# Designing a nanobody against a DUF2190 domain-containing protein

The target is a DUF2190 domain-containing protein from Nitrobacteraceae, possibly one domain of a longer chain: MTTELTGHNRSAVAGADLSASQNLIVKAQSDGTLVLAAAATDAIVGVLKNYPVSGHQAVYQFTGVTKVKAGGTINPGDFVTSNGSGAAVSTTTNGDTVIGRYVGTAAAASGDLIEVQMGIFRY

The starting binder is a nanobody, numbered here straight along its chain: EVQLLESGGGLVQPGGSLRLSCAASGRTISSFNLAWFRQAPGKERELVSEILSSGSTYYADSVKGRFTISRDNSKNTLYLQMNSLKPEDTAVYYCNAYRVTEISFRQYWGQGTLVTVSS

Structure prediction before any mutation:
């Protein structure tokens, strides 16, 4: 499987072992390190693109279209946020950090890699 | 486009050795970070070892001291030397290459090569 993603990437030190967490949603900790997001209200910074171990460079995408692992049913055009495991779920809840909008053409199911047009804002 | 083809898998007794190769074609991989993953039956795929384009390496604790990752950019090939093999090393081994810039991410996977360690 090959992918080409268009958007901006940044990096920060992984604050935990993220080698199994590719394409999950990440948040910044107060020390500047990255870990998986665990709540929709977290300080989400983007979607993890590589597979860093603790102390290694974590690369995350924050603009453009990226693939994100779905954590539930997501319909075309839904705004998405993080569930407790860093996976994308639909939201219409005030206070959630939206990571973007699902831009696929069919309903997605948990476990799918979905294309999200990135745009980070508070709902 | 990059194509990755693993080879060198097979059946080996505990304590034995194998050398895996991952030949890349389509473009040179010198600017790519390269990795070996493995997936045992009924388990999730896990990172085994990584070699960055800079030459820096990483090894999972379970293989450190027994496996050696290397790359030969002139042959466009990634290697994994596996020594002192154990039954728990039994898995399909996958080659991965990725390249990141400020504005792009590209990743490629091979189809895998089976390693079986049993007496």
């Amino acid at each position: 499987m090959t992918t080409e993603l268009t958007g901006h990437n940044r990096s920060a030190v992984a604050g935990a072992d993220l080698s199994a967490s590719q394409n999950l949603i990440v948040k910044a900790q107060s020390d500047g390190t990255l870990v998986l997001a665990a709540a929709a209200t977290d300080a989400i910074v983007g979607v993890l693109k590589n597979y860093p171990v603790s102390g290694h460079q974590a690369v995350y995408q924050f603009t453009g279209v990226t693939k994100v692992k779905a954590g539930g049913t997501i319909n075309p055009g839904d705004f998405v946020t993080s569930n407790g495991s860093g996976a994308a779920v639909s939201t219409t809840t005030n206070g959630d950090t939206v990571i973007g909008r699902y831009v696929g053409t069919a309903a997605a199911a948990s476990g799918d890699l979905i294309e999200v047009q990135m745009g980070i804002f508070r709902y | 486009e990059v194509q990755l083809l693993e080879s060198g898998g097979g059946l080996v007794q505990p304590g034995g050795s194998l050398r895996l190769s991952c030949a890349a074609s389509g473009r040179t991989i010198s600017s790519f970070n390269l990795a070996w993953f493995r997936q045992a039956p009924g388990k999730e795929r896990e990172l085994v070892s990584e070699i960055l384009s800079s030459g820096s390496t990483y090894y999972a604790d379970s293989v450190k001291g027994r496996f050696t990752i290397s790359r030969d950019n002139s042959k466009n090939t990634l290697y994994l030397q596996m020594n002192s093999l154990k039954p728990e090393d039994t898995a399909v081994y996958y080659c991965n290459a990725y390249r990141v810039t400020e504005i792009s991410f590209r990743q490629y996977w091979g189809q895998g090569t089976l390693v079986t360690v049993s007496s």

Every structure here is a model, and every verdict on binding was computed from such models rather than measured in a laboratory.

## 1. Y58W

The first mutant carried Y58W, a substitution in the binder's CDR2. It ranked about the same as the starting design, so the start remained the working design.

Y58 had rested against the target's V53 and H56, and W58 rested against the same two residues. One large aromatic ring replaced another, which probably explains why so little changed: the tryptophan offered more surface but found no new partner.

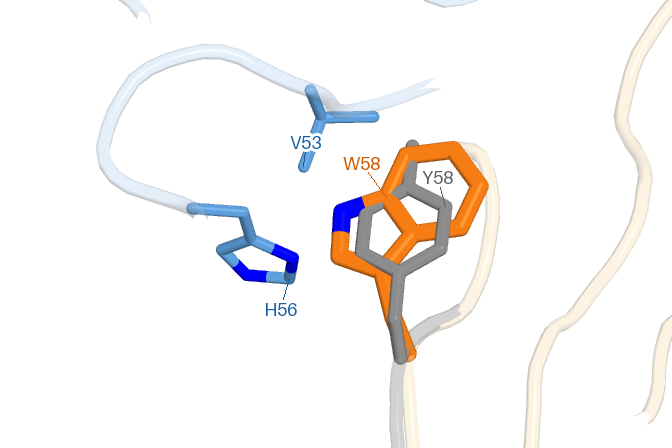
Close-up of Y58W with the old side chain in gray, the new one in orange, and the target's V53 and H56 in blue. The close-ups each come from a single predicted structure, whose polar contacts are dashed; only those that persist from model to model count as bonds in the text.

## 2. F105Y

The next mutant changed a residue in the middle of CDR3, F105Y. It ranked far worse than the working design, which stayed as it was.

F105 had been doing two jobs. Its backbone hydrogen-bonded to the backbone of the target's L5, while its ring lay against L5 and K49. For Y105 the model did not settle on a reliable placement, so its contacts can't be compared one by one. The two side chains differ only by a hydroxyl group, so a plausible reading is that this added polarity was unwelcome where the phenylalanine ring had sat.

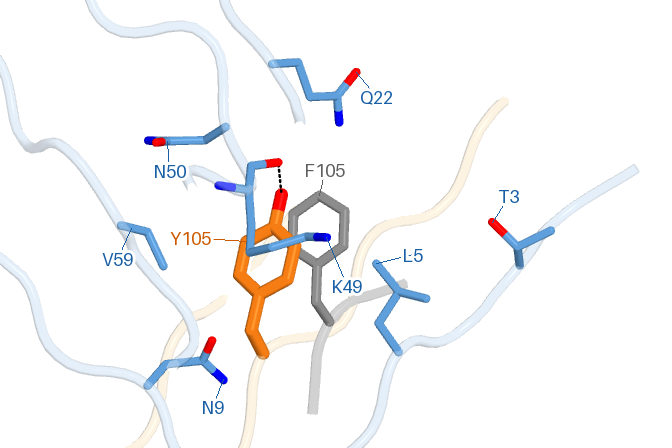
Close-up of F105Y, with the target's L5, K49 and neighboring residues drawn.

## 3. V100I and I103Y

Two CDR3 substitutions arrived together here, V100I and I103Y. The mutant underperformed the working design in silico, and neither change was kept.

V100 had touched the target's N9 and V59; I100 kept both contacts and added N50. I103 had contributed a backbone-to-backbone hydrogen bond with G7; Y103 kept that bond and also reached H8. On paper, then, the mutant gained contacts and lost none. Both new side chains are larger, and the cost of fitting them in may have outweighed the extra touching. Since they were tried as a pair, the blame can't be assigned to either one.

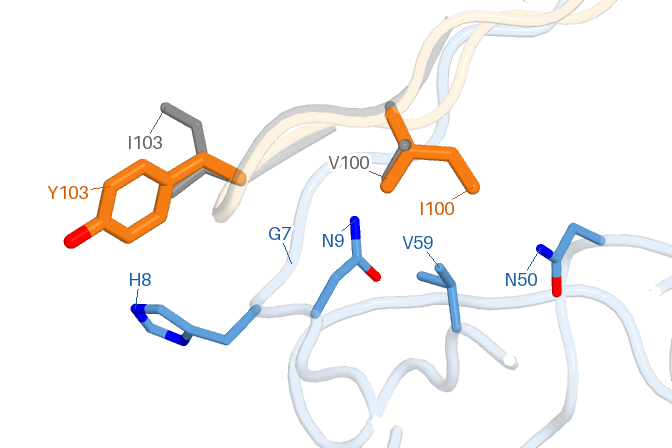
Close-up of V100I and I103Y, with the target's G7, H8, N9, N50 and V59 drawn.

## 4. N96T

This mutant had one substitution, N96T, near the start of CDR3. It was predicted to strengthen binding, and it became the working design.

The contacts alone would not have suggested that. N96 had hydrogen-bonded to the target's Y51 and rested against it, whereas T96 made only marginal contact with the same tyrosine. An interaction was given up and the ranking still rose. Nothing in the contact pattern accounts for the gain, so it is best recorded as an unexplained result.

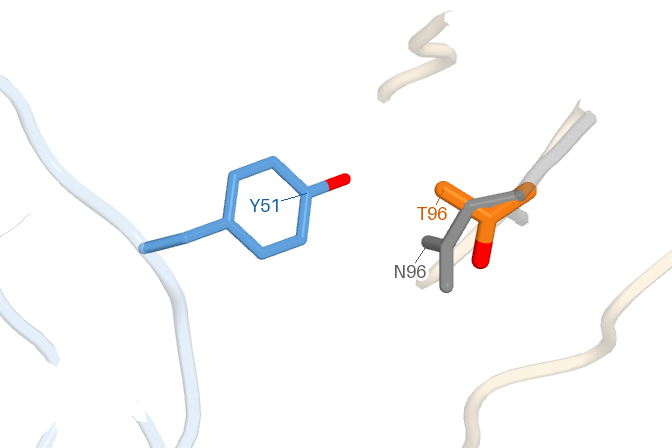
Close-up of N96T beside the target's Y51.

## 5. F32Y and T96N

The fifth mutant paired F32Y, in CDR1, with T96N, which put the original asparagine back. It ranked worse than the working design, and T96 stayed.

N96 recovered its hydrogen bond to the target's Y51 and its packing there. Position 32 had no steady contact with the target as phenylalanine, and had none as tyrosine. Mutant 4 had already compared N96 with T96 on its own and placed threonine ahead, so this result agrees with that one. The separate effect of F32Y remains unknown; all that can be said is that it did not make up the difference.

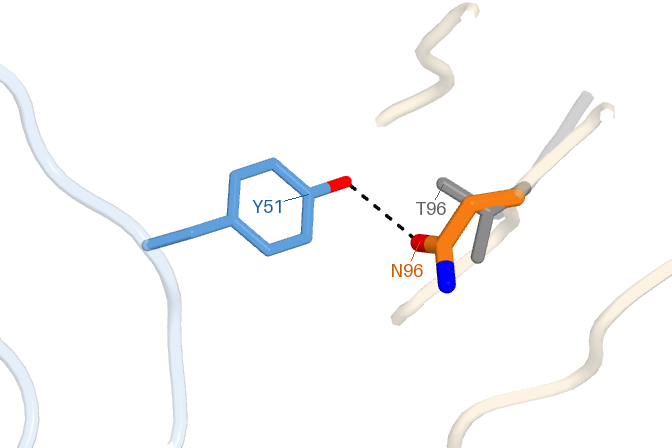
Close-up of T96N beside the target's Y51, from the mutant that also carried F32Y.

## 6. T101R

Next came T101R, in the central part of CDR3. This mutant ranked far worse, and the working design was left unchanged.

T101 had used its backbone to hydrogen-bond to the target's N9. With arginine there, that bond was gone and only a faint contact with N9 remained. The neighboring V100 also lost its contact with N9. Arginine is much longer than threonine and carries a charge, so its bulk may have disturbed this stretch of the loop.

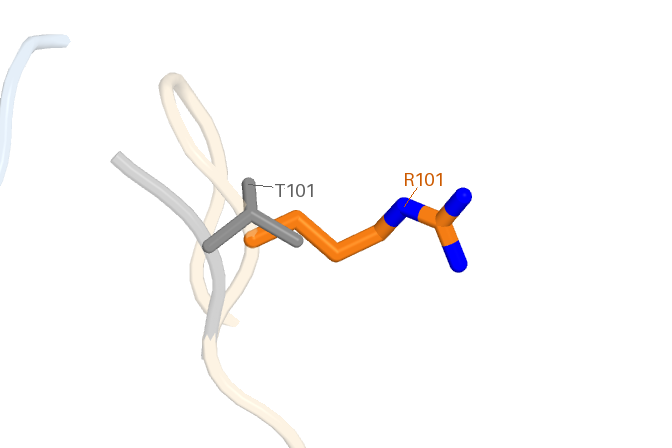
Close-up of T101R, where no target residue lies close enough to be drawn.

## 7. Y58V and R106E

Two substitutions were combined in this mutant: Y58V in CDR2 and R106E in CDR3. Together they outperformed the working design in silico, and both were carried forward.

V58 kept the contact with the target's V53 but gave up the one with H56. The change at 106 looks unfavorable by simple charge rules. R106 had formed a salt bridge with the target's E4, and E106 placed a second negative charge near it, though the two side chains still touched. The contacts do not explain why the pair ranked better. Nor do they show which substitution helped, or whether one made up for a loss caused by the other.

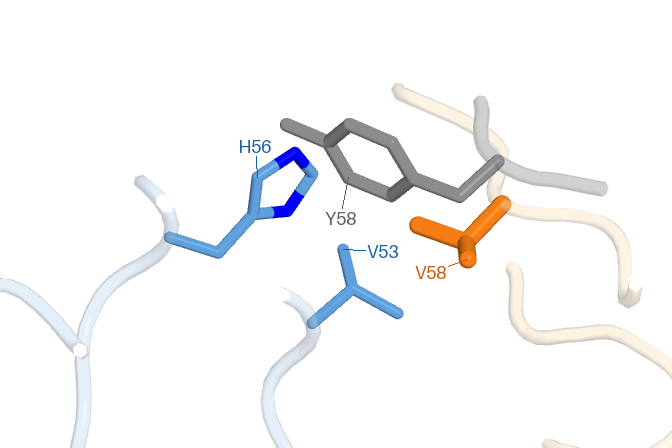
Close-up of Y58V, from the mutant that also carried R106E, with the target's V53 and H56 drawn.

## 8. I103F and F105H

This mutant joined two CDR3 substitutions, I103F and F105H. It ranked far worse than the working design, and neither was adopted.

F103 preserved the backbone hydrogen bond with the target's G7 and added contact with H8. H105 preserved the backbone hydrogen bond with L5, and its side chain gained a hydrogen bond to the backbone of K49. What it lost was the packing against L5. Histidine is more polar than phenylalanine, which may make it a poorer match for that leucine. The pair was not separated, however, so I103F may share the responsibility.

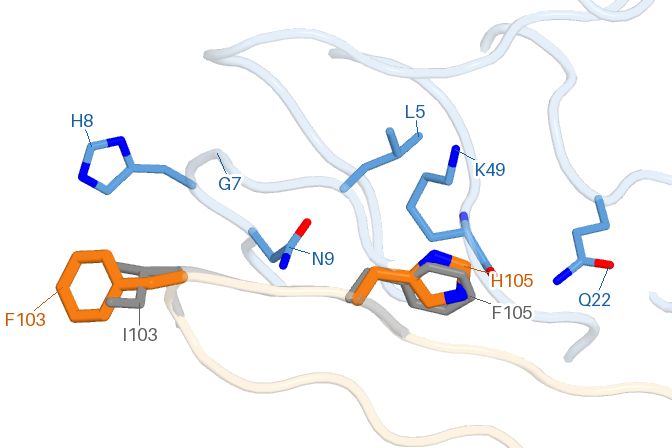
Close-up of I103F and F105H, with the target's L5, G7, H8, K49 and nearby residues drawn.

## 9. T96W

Here the threonine at position 96 was exchanged for the largest side chain available, T96W. The mutant was predicted to weaken binding by a wide margin, and T96 was retained.

T96 had only grazed the target's Y51. W96 could not be placed with any confidence, so its contacts are uncertain. The most economical inference concerns size: the space beside Y51 probably has little room for a bulky ring.

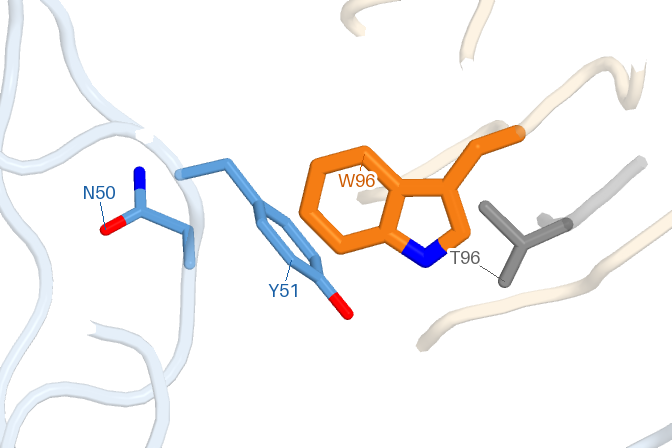
Close-up of T96W, with the target's N50 and Y51 drawn.

## 10. Q107M

The substitution in this mutant was Q107M, toward the end of CDR3. It ranked far worse, leaving the working design in place.

Q107 had made a backbone hydrogen bond with the target's T3 and a further hydrogen bond to Q22. M107 kept the first and lost the second, resting against Q22 and Y51 instead. Methionine is similar in length to glutamine but has no amide group, so the lost polar interaction with Q22 is the likeliest reason for the drop.

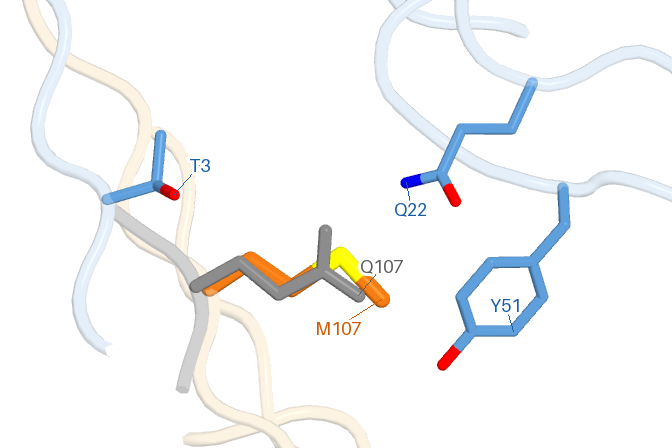
Close-up of Q107M, with the target's T3, Q22 and Y51 drawn.

## 11. Y98W

This mutant tested one aromatic residue against another in CDR3, with Y98W. It fell far below the working design in the predicted ranking, and Y98 stayed.

Y98 had hydrogen-bonded to the target's N50 and lain against both N50 and Y51. W98 had no dependable placement in the model. Tryptophan is bulkier than tyrosine and lacks its hydroxyl group, and either difference could matter here.

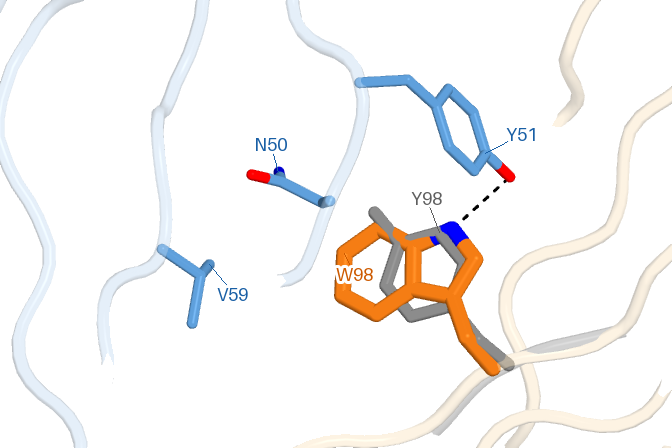
Close-up of Y98W, with the target's N50, Y51 and V59 drawn.

## 12. Q107V

Position 107 came up again, this time as Q107V. The mutant ranked far worse than the working design, which kept its glutamine.

The starting point was as before: a backbone hydrogen bond with the target's T3 and another hydrogen bond to Q22. The model gave no trustworthy position for V107. Valine, like methionine, has no amide to offer Q22, and it is shorter as well, so the result fits the idea that a polar side chain is preferred here.

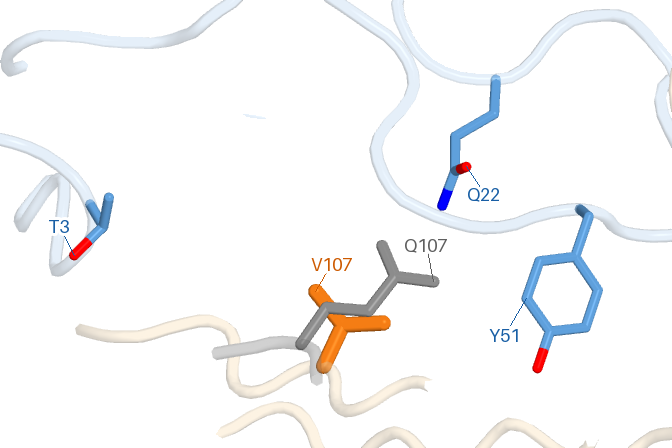
Close-up of Q107V, with the target's T3, Q22 and Y51 drawn.

## 13. Y108N

In this mutant, Y108N replaced an aromatic residue at the end of CDR3 with a small polar one. It ranked better than the working design and took its place.

Y108 had rested against the target's T2. N108 formed a hydrogen bond to that same threonine. A compact polar side chain seems a sensible partner for another polar residue, and that may be the source of the predicted gain.

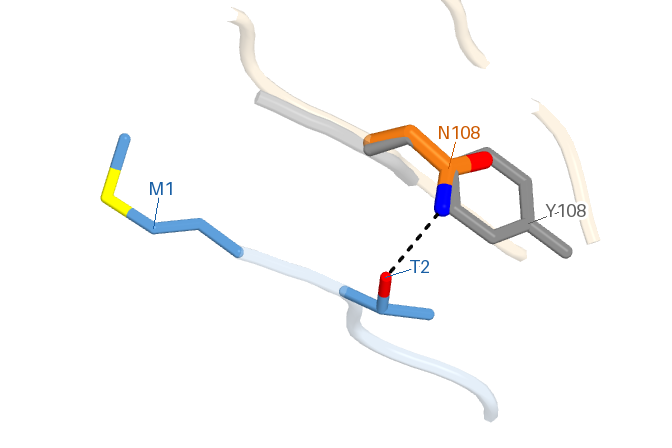
Close-up of Y108N, with the target's M1 and T2 drawn.

## 14. F105I

F105I put a branched, non-aromatic side chain in the middle of CDR3. The mutant ranked far worse, and F105 was kept.

In the working design, F105 touched the target's T3, L5 and K49 and made its backbone hydrogen bond with L5. I105 kept that bond and the K49 contact and picked up N9, but no longer packed against T3 or L5. Isoleucine is greasy enough, so the missing piece is probably the broad, flat ring.

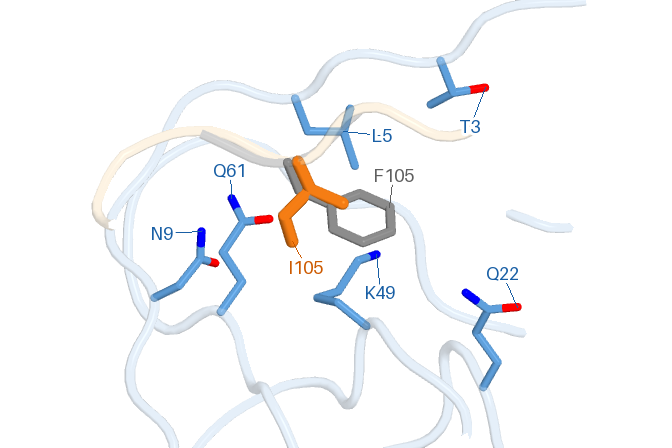
Close-up of F105I, with the target's T3, L5, N9, K49 and nearby residues drawn.

## 15. T101Y

Position 101 was revisited with T101Y. The mutant was predicted to bind far more weakly than the working design, so threonine remained.

This time the backbone hydrogen bond to the target's N9 survived. The losses were further along the loop: F105 no longer touched T3, and E106 was no longer close to E4. Tyrosine, like arginine, is much larger than threonine, and its bulk may have shifted the neighboring residues.

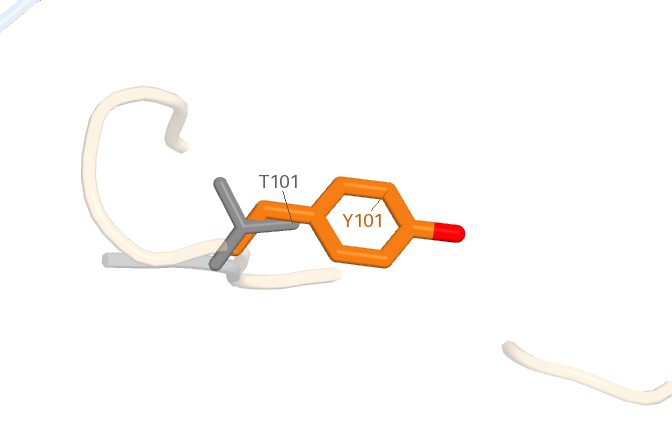
Close-up of T101Y, where no target residue lies close enough to be drawn.

## 16. E50V

The substitution in this mutant was E50V, in CDR2. It ranked far worse than the working design, which was left unchanged.

E50 had rested against the target's Y51. V50 had no reliable placement, so a direct comparison isn't possible. Valine is shorter and uncharged, and losing the carboxylate may be what hurt, although the contacts show no charged target partner for it.

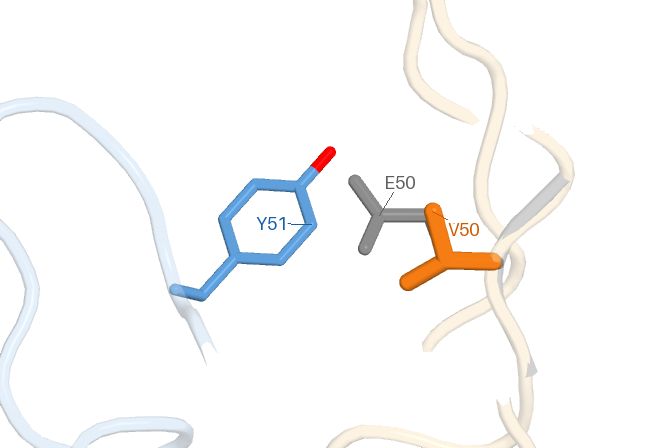
Close-up of E50V laid onto the earlier design's pose, with the target's Y51 drawn.

## The final design

The best design overall was the working design set by mutant 13. It differs from the start by N96T, Y58V, R106E and Y108N, and it ranks far better in the predictions: EVQLLESGGGLVQPGGSLRLSCAASGRTISSFNLAWFRQAPGKERELVSEILSSGSTVYADSVKGRFTISRDNSKNTLYLQMNSLKPEDTAVYYCTAYRVTEISFEQNWGQGTLVTVSS

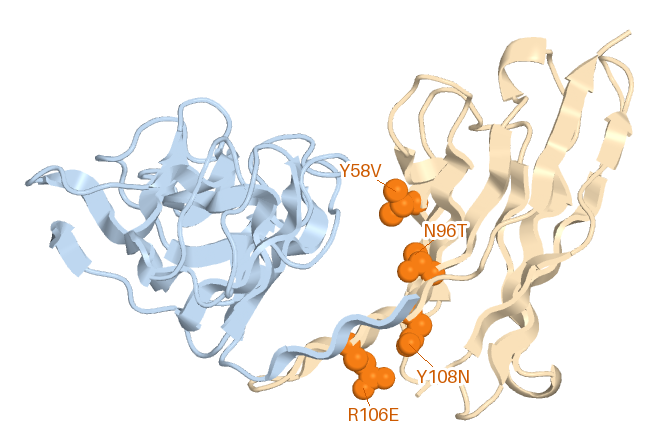
The whole final complex, with the target in pale blue, the binder in pale orange, and the side chains that differ from the start shown as orange spheres.

## What this target wants from a binder

The predictions favor a CDR3 that runs along the target's first residues. Binder positions 103, 105, 107 and 109 hydrogen-bond through their backbones to G7, L5, T3 and M1, while T101, E102 and S104 do the same with N9. Those backbone bonds are not sufficient, though, because several mutants kept theirs and still ranked far worse.

Side chains decide much of the rest. Position 105 favors phenylalanine: tyrosine and isoleucine each ranked far worse alone, as did histidine alongside I103F. Position 107 favors glutamine, which can hydrogen-bond to Q22, over methionine or valine. Position 98 favors tyrosine, facing N50 and Y51, over tryptophan. Position 101 favors a small threonine over arginine or tyrosine, and position 50 favors glutamate over valine.

At position 96, threonine is favored over asparagine, and tryptophan is best avoided. At 108, a small polar asparagine beside T2 is favored over tyrosine. Larger side chains at 100 and 103 brought no predicted benefit, but they were only tested in pairs. Valine at 58 and glutamate at 106 are favored as a combination, with their separate effects unresolved.

The broader lesson is that counting contacts is a poor guide here. Some substitutions added contacts and ranked worse, while N96T gave up a hydrogen bond and ranked better. For this target, the predictions favor keeping the aromatic and polar anchors of CDR3 and avoiding bulk at 96 and 101.